# Binding an exposed strand of a Pseudomonas antirepressor domain

An exposed protein strand poses an awkward chemical problem. Its backbone and polar side chains already hydrogen-bond with water, so a binder must replace the bonds it displaces while covering whatever nonpolar surface lies nearby. Here the target was an antirepressor protein ant N-terminal domain-containing protein from Pseudomonas, and the binder was a 93-residue miniprotein. All structures were modeled, so every binding effect is a prediction and none a measurement.

Target sequence: MSAVQQLISVPFYEDTVVLLGQDDHPYVAMKSVVSNMGLDWKSQHVKLKANSDRWGMVEITTPSVGGPQISSCLPLRKLASWLMTISPNKVKPELRDKIVRYQNECDDALWDYWIKGSATRPGAQPVNQRIAMSRHRLALGKELLRTRDAGMRQMIHQQLDEVSRAMGLPTPAIDSLGYAAPAVPDVLAEFWAALAVLEQKGVAYNHASNANVLAINLPEISRLLIEHGQPLRVDNTLKQALWQSPAPRCLRKNHPVTSQHTGKSVRCWVFEQPTT

Starting binder: GIDQLPLSIPFLYKGLPAIADVHLDKKFGVKVFVYPKEYEDNDNMEVIEKLSKLFDPDLIKELTDAVERFKKDPNQTVEELEAELLAIAEKYN

Backbone model:
């Protein structure tokens, strides 16, 4: 017998009547809205009907005490756009500030949508999205806490800051969540300095017969450094630095070189010694 | 410097990853050693010498002869020698 009638409060109008159309979309009965605002219904009805492509007005029949009633209805999704067309000066004086505030809020939402890429009502946040963001924020914090590399810590903290700001939460300070490992000493500079001491003392450590080549046996160098008061560990860290040395450039590691001192082959690290 | 030429040629010896180390010294001549790649970080020359004797002596002779030809040819480049040594080594895969 009766059509389903729903009363839905929009932020601006508590008594707005919303009806379902035949397309199962919500529509707003406009006569009461227009009249309650102090506007002329006939004038607004003509304007809305003349632009049916823009507004999509439909007639919806509802039962009433006096028999079926036909209501001219605007799609609910068009209501905000229609309110934007209304001059505040034409509405009841007590509604004018509310209309202006609503129009400004719509302007802000359109700005956010078109310029910032999304628009969200203040205080509205899907629970699933907040849970996912909270899990991600916690994971970033845990990763930062256990990461010792200074560069990686900076990258992780940047992501933590981004997600924290998106959630409206303060970003933890980078130093409140662990700390970077201390800088590694320049072991290569120490090694060349130690070799320079051997050279100054006239120690015969270079097996190459060519003055433009440095050929050294690392076990021998280690022994010679100890004997001459230059304690320096020949470990994998130093060997990796030697392999990557740009000046003198490392040519080979553990290559056989015929020693100028003995005539026998010796496994040497070979470096190019450029002329000064 | 061409009077000390440290070249290393990685190759497969009958499917085994291996290295041929070539050293040309003006005073002491050409030395060639061949050994499994897993020993490339071994700094004991006696181990390398023993392992090298397990390879085909024709491989070592051909590599040595190629370097001796390079030593006598003023027009051959190091890049050409490396290509020749690799081609020799590939015959023994």
């Amino acid at each position: 017998m009766s059509a389903v009638q729903q009363l839905i409060s929009v932020p601006f109008y508590e008594d707005t009547v919303v009806l379902l159309g035949q397309d199962d979309h919500p529509y707003v009965a406009m006569k009461s809205v227009v009249s309650n605002m102090g506007l002329d219904w006939k004038s607004q009805h003509v304007k809305l009907k003349a632009n049916s492509d823009r507004w999509g007005m439909v007639e919806i029949t509802t039962p009433s005490v006096g028999g079926p009633q036909i209501s001219s209805c605007l799609p609910l999704r068009k209501l905000a756009s229609w309110l934007m067309t209304i001059s505040p000066n034409k509405v009841k004086p007590e509604l004018r500030d509310k209309i202006v505030r609503y129009q400004n809020e719509c302007d802000d939402a359109l700005w956010d949508y078109w310029i910032k890429g999304s628009a969200t009502r203040p205080g509205a946040q899907p629970v699933n999205q907040r849970i996912a963001m909270s899990r991600h924020r916690l994971a970033l914090g845990k990763e930062l806490l256990r990461t010792r590399d200074a560069g990686m810590r900076q990258m992780i903290h940047q992501q933590l800051d981004e997600v924290s700001r998106a959630m409206g939460l303060p970003t933890p300070a980078i130093d409140s969540l662990g700390y970077a490992a201390p800088a590694v000493p320049d072991v290569l500079a120490e090694f060349w300095a130690a070799l320079a001491v051997l050279e100054q003392k006239g120690v015969a450590y270079n097996h190459a017969s060519n003055a433009n080549v440095l050929a050294i046996n690392l076990p021998e160098i280690s022994r010679l450094l100890i004997e001459h008061g230059q304690p320096l560990r020949v470990d994998n860290t130093l060997k990796q630095a030697l392999w990557q040395s740009p000046a003198p450039r490392c040519l080979r590691k553990n290559h056989p070189v015929t020693s100028q001192h003995t005539g026998k082959s010796v496994r040497c690290w070979v470096f190019e010694q450029p002329t000064t | 410097g061409i009077d000390q030429l440290p070249l290393s040629i990685p190759f497969l010896y009958k499917g085994l990853p291996a290295i041929a180390d070539v050293h040309l010294d003006k005073k002491f001549g050409v030395k060639v050693f061949v050994y499994p790649k897993e020993y490339e970080d071994n700094d004991n020359m006696e181990v390398i010498e023993k392992l090298s004797k397990l390879f085909d002596p024709d491989l070592i002779k051909e590599l040595t002869d190629a370097v001796e030809r390079f030593k006598k040819d003023p027009n051959q480049t190091v890049e050409e020698l490396e290509a020749e040594l690799l081609a020799i080594a590939e015959k023994y895969n």

Each design was made from, and compared with, the best so far, called the parent sequence.

## The strands and loop along target residues 252 to 263

The first replacement was S8P, in the binder's first strand, where serine grazed target R252 and H255. In the S8P variant, the predicted bond with the target was weaker than in the parent sequence, which was kept. The variant could not be placed reliably on the target. Proline lacks a backbone NH and may have disturbed the strand in this background.

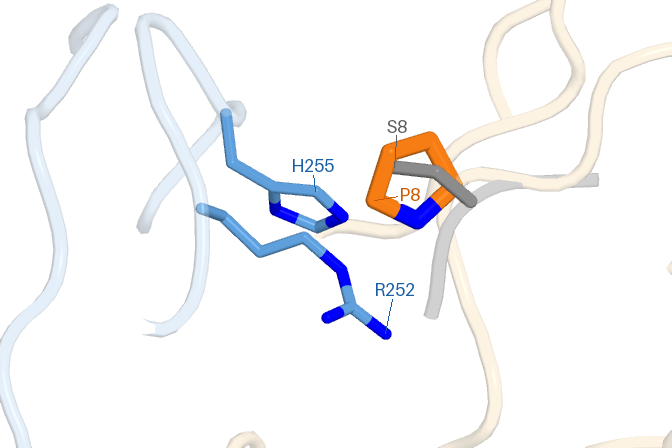
S8P near target R252 and H255, with the variant laid onto the earlier pose, the old side chain gray, the new one orange and target residues blue. Each close-up shows one of several predicted models, with close polar atoms joined by dashes; the text goes by what most predictions agree on, which may be fewer bonds.

H23T changed a second-strand histidine that rested against target V257 and T258. The H23T form was predicted to grip the target more tightly, and it became the parent sequence. Threonine hydrogen-bonded to target H255 and the backbone of P256, although binder L7 and E40 lost backbone bonds to the target. Its short side chain probably held a hydroxyl at just the right distance from the target strand.

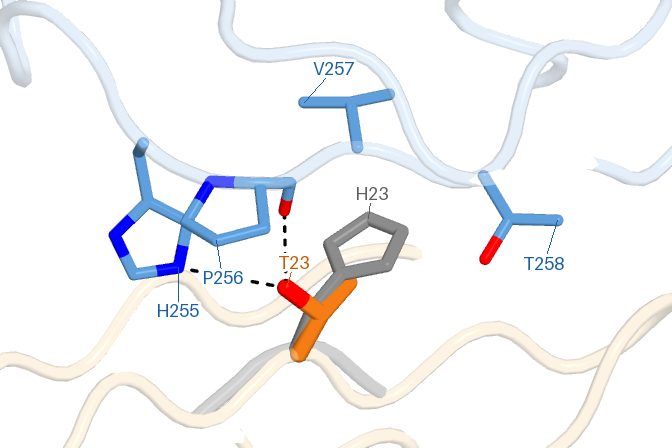
H23T with target H255, P256, V257 and T258.

F28M replaced a loop phenylalanine lying across target T258, S259, Q260 and G263. In the models, this likely disfavored complex formation, and it was dropped. Methionine reached only T258, suggesting that a flexible chain covered this stretch less well than a flat ring.

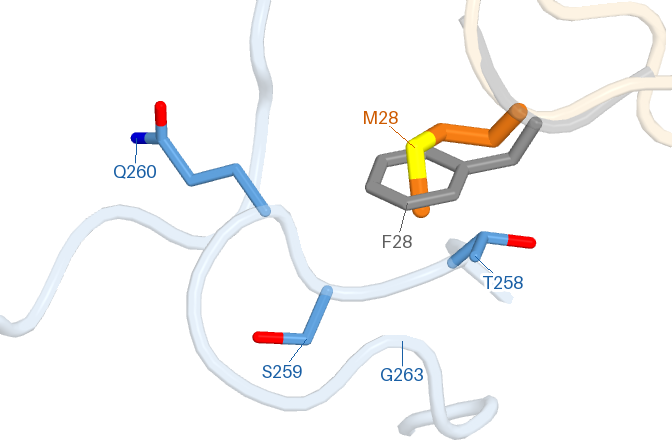
F28M with target T258, S259, Q260 and G263.

## The binder's N-terminal segment

D3E lengthened a loop aspartate that only brushed target N210. Benchmarked against the parent sequence, the variant ranked about equally for predicted binding and was not adopted. Glutamate offered the same charge and the same marginal contact.

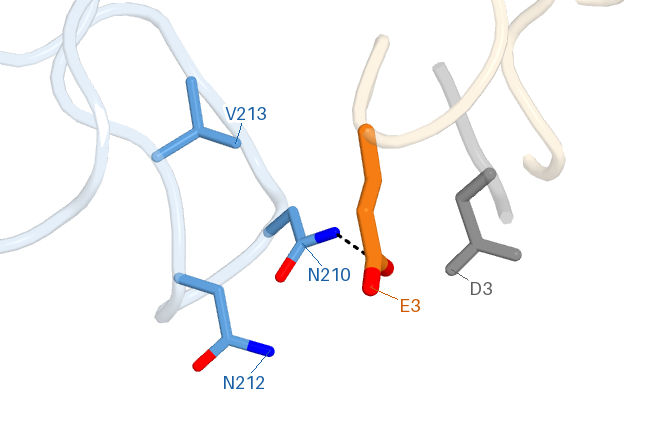
D3E near target N210, N212 and V213, with the old binder laid onto the new pose.

P6F replaced a first-strand proline that leaned on target R252 and H255 and made a backbone hydrogen bond to R252. In the P6F variant, the computed bond with the target was far stronger, making it the new parent sequence. Phenylalanine kept the backbone bond and packed against target V213, H255 and V270, while binder Q4 also settled against V213. The ring probably buried a hydrophobic patch that proline could not reach.

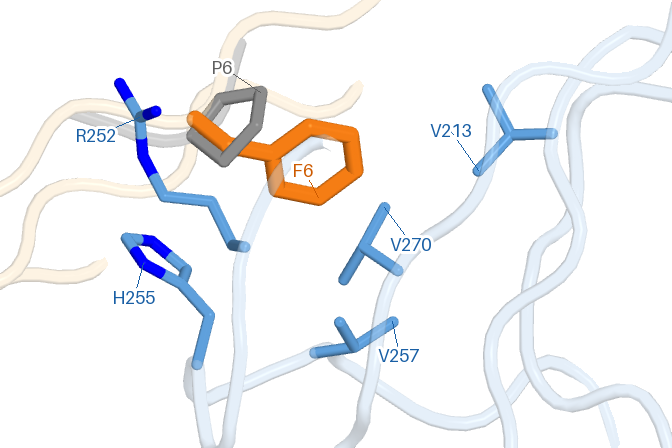
P6F with target V213, R252, H255, V257 and V270.

S8P was then tried in this background, where serine still made only glancing contact with target R252 and H255. This form was predicted to grip about as tightly as the parent sequence and was not retained. Proline now lay against R252. Perhaps binder T23 and F6 secured the interface enough to tolerate it, a reminder that a replacement's effect can depend on the surrounding sequence.

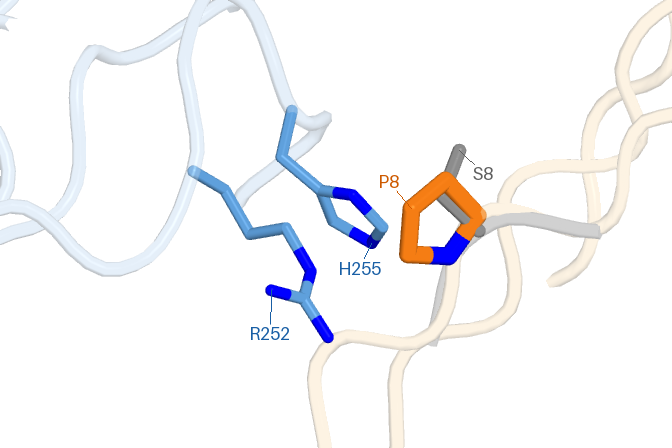
S8P with target R252 and H255.

## Contacts across the strands and loops

The next design combined Q4M+F33L+N42K. Binder Q4 had touched target V213, F33 in the third strand had covered P256 and S265, and loop residue N42 had a backbone hydrogen bond to R267. The combination likely disfavored complex formation, according to the models, and was discarded. Methionine contacted N210 and V213, lysine kept the backbone bond, and leucine held P256 but lost S265. The binder also shifted, parting its D43 from target P219 and its I48 from R267. Reduced packing may explain the result, but no single replacement could be blamed.

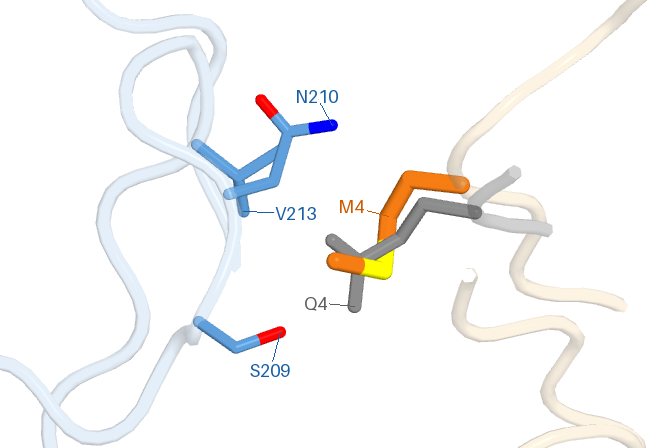
Q4M with target S209, N210 and V213.

In F6Y+F28R+E49D, the original binder rings had lain against target V213, H255 and V270 (F6) and T258 through Q260 (F28), while helix residue E49 skimmed S265. Against the parent sequence, this variant ranked lower for predicted binding and was set aside. Tyrosine kept the phenylalanine's contacts and added V257. Arginine bonded to the Q260 backbone but lost S259, and aspartate made no lasting contact. Binder D21 and Y35 also lost polar links to target R267. Removing the ring at 28 may have contributed, as with F28M, but the effect of tyrosine itself remained unknown.

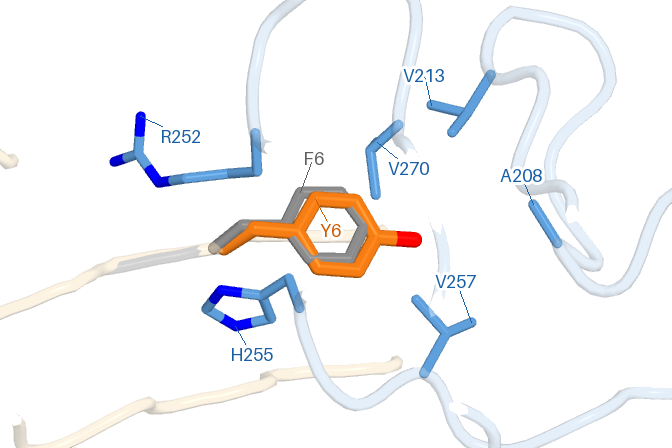
F6Y with target A208, V213, R252, H255, V257 and V270.

D43E+K50E+N75K changed a loop aspartate that sat against target P219, along with a helix lysine and a loop asparagine that had no persistent target contact. The modeled bond with the target was stronger in this variant, and all three replacements entered the parent sequence. Binder E43 stayed on P219 and formed a salt bridge with target K239, while E50 and K75 remained out of contact. Glutamate's extra reach was a plausible cause, although it was never tested alone.

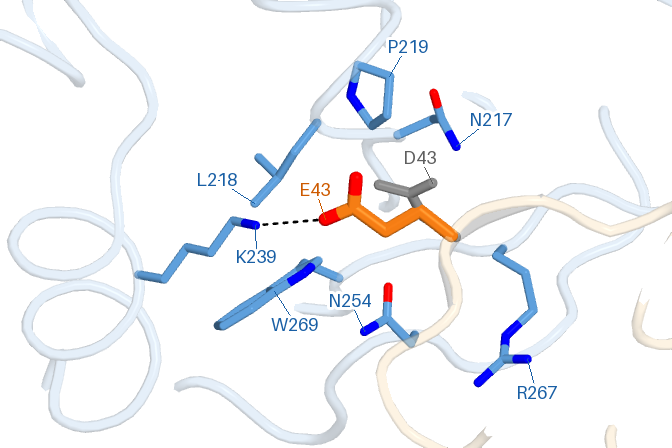
D43E with target N217, L218, P219, K239, N254, R267 and W269.

## Around target H255

T23I replaced the threonine that hydrogen-bonded to target H255 and the P256 backbone. The T23I form was expected to grip far less tightly and was not carried forward. Isoleucine packed against P256 and V257, but the binder moved and its F6 lost contact with target V213. Both threonine and isoleucine branch at the beta carbon, so the comparison pointed to the hydroxyl, and perhaps the smaller size, as what suited this polar spot.

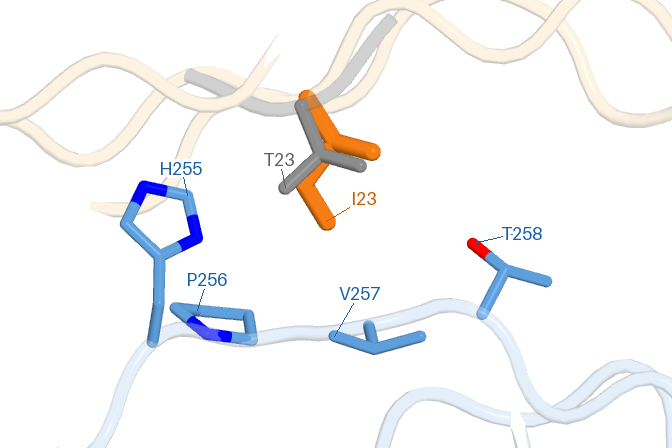
T23I with target H255, P256, V257 and T258, with the old binder laid onto the new pose.

F6K exchanged the ring lying on target V213, H255 and V270 for lysine. The models indicated that this likely disfavored complex formation by a wide margin, so phenylalanine stayed. Lysine preserved the backbone bond to R252 and the H255 contact but left both valines. Proline had missed them too, supporting the inference that covering them was the ring's main contribution.

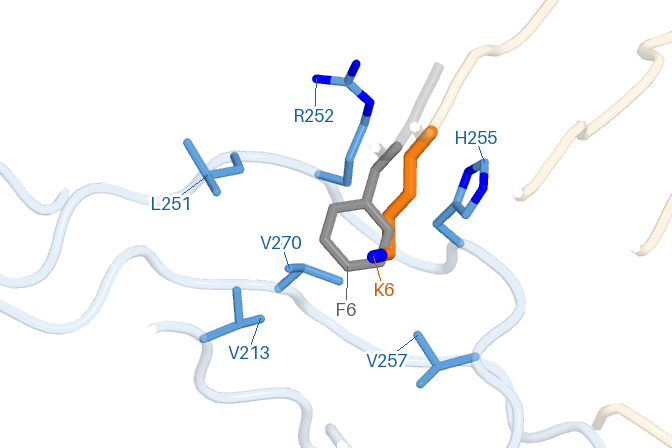
F6K with target V213, L251, R252, H255, V257 and V270.

## The surface around target S265 and R267

K31R altered a third-strand lysine that had little contact beyond a light touch on target T258. Benchmarked against the parent sequence, it ranked about level for predicted binding, and lysine was kept. Arginine hydrogen-bonded to target S265 and the G263 backbone, while binder Q4 lost its bond to N210. The new bonds may have done little more than replace bonds to water.

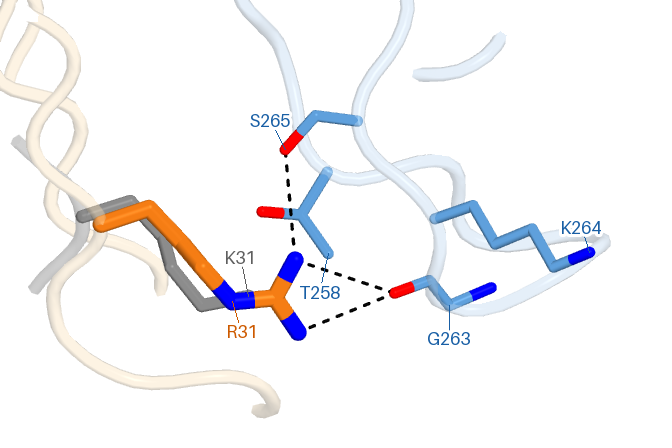
K31R with target T258, G263, K264 and S265.

I48Q replaced a helix isoleucine packed against target R267. In the I48Q variant, the predicted bond with the target was weaker, and the parent sequence stood. Glutamine hydrogen-bonded to R267, but the backbone bonds of binder E40 and N42 switched from R267 to N254, and binder M45 left P256. Isoleucine may have steadied the arginine in a position that suited the neighboring binder loop.

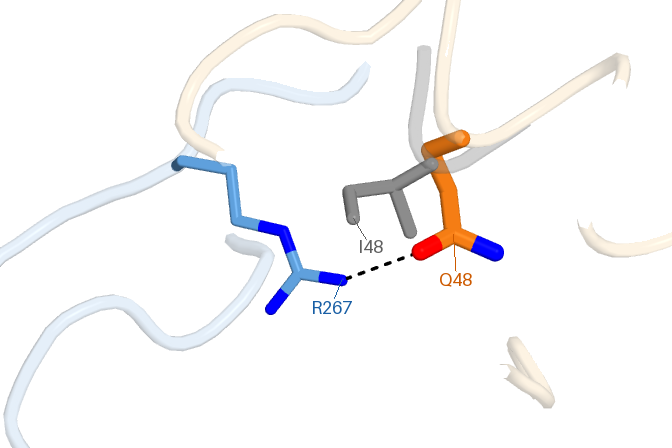
I48Q with target R267.

D25R+K31N+D41R changed three binder residues: second-strand D25, which hydrogen-bonded to target S209; K31, which grazed T258; and loop residue D41, which formed a salt bridge with K253. This form was predicted to grip far less tightly and was abandoned. No dependable binding arrangement emerged. Turning two acids into arginines beside a basic surface could have caused repulsion, but the individual effects could not be separated.

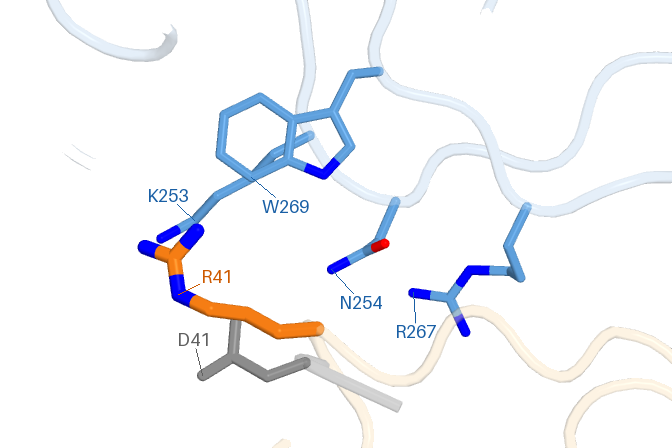
D41R near target K253, N254, R267 and W269, with the variant laid onto the earlier pose.

## The complete interface

The best design carried P6F+H23T+D43E+K50E+N75K. Its predicted binding was far better than that of the starting binder, and its interface was modeled with confidence.

Final binder: GIDQLFLSIPFLYKGLPAIADVTLDKKFGVKVFVYPKEYEDNENMEVIEELSKLFDPDLIKELTDAVERFKKDPKQTVEELEAELLAIAEKYN

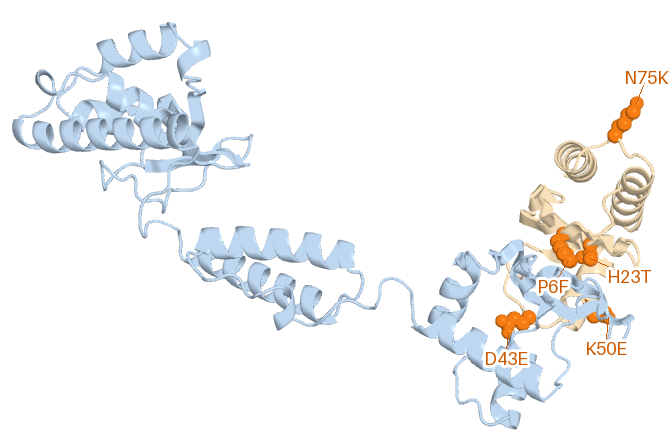
The whole final complex, with the target pale blue, the binder pale orange and side chains that differ from the start shown as orange spheres.

## What the target wants

The predictions most clearly favored an aromatic ring at binder position 6, covering target V213 and V270, and a small hydroxyl-bearing residue at 23, bonding to H255 and the P256 backbone. They also favored phenylalanine at 28, across target T258 to Q260, and nonpolar isoleucine at 48, against R267. Combined replacements gave more tentative support to F33 over target P256 and S265, D25 beside S209, and acids at 41 and 43 facing K253 and K239.

The models argued against lysine at binder position 6, isoleucine at 23, glutamine at 48 and flexible chains in place of the ring at 28. Reversing the charges at 25 and 41 together looked risky, and proline at 8 was neutral at best. Extra hydrogen bonds did not by themselves improve predicted binding, so the packing and polar contacts they displace deserve equal attention.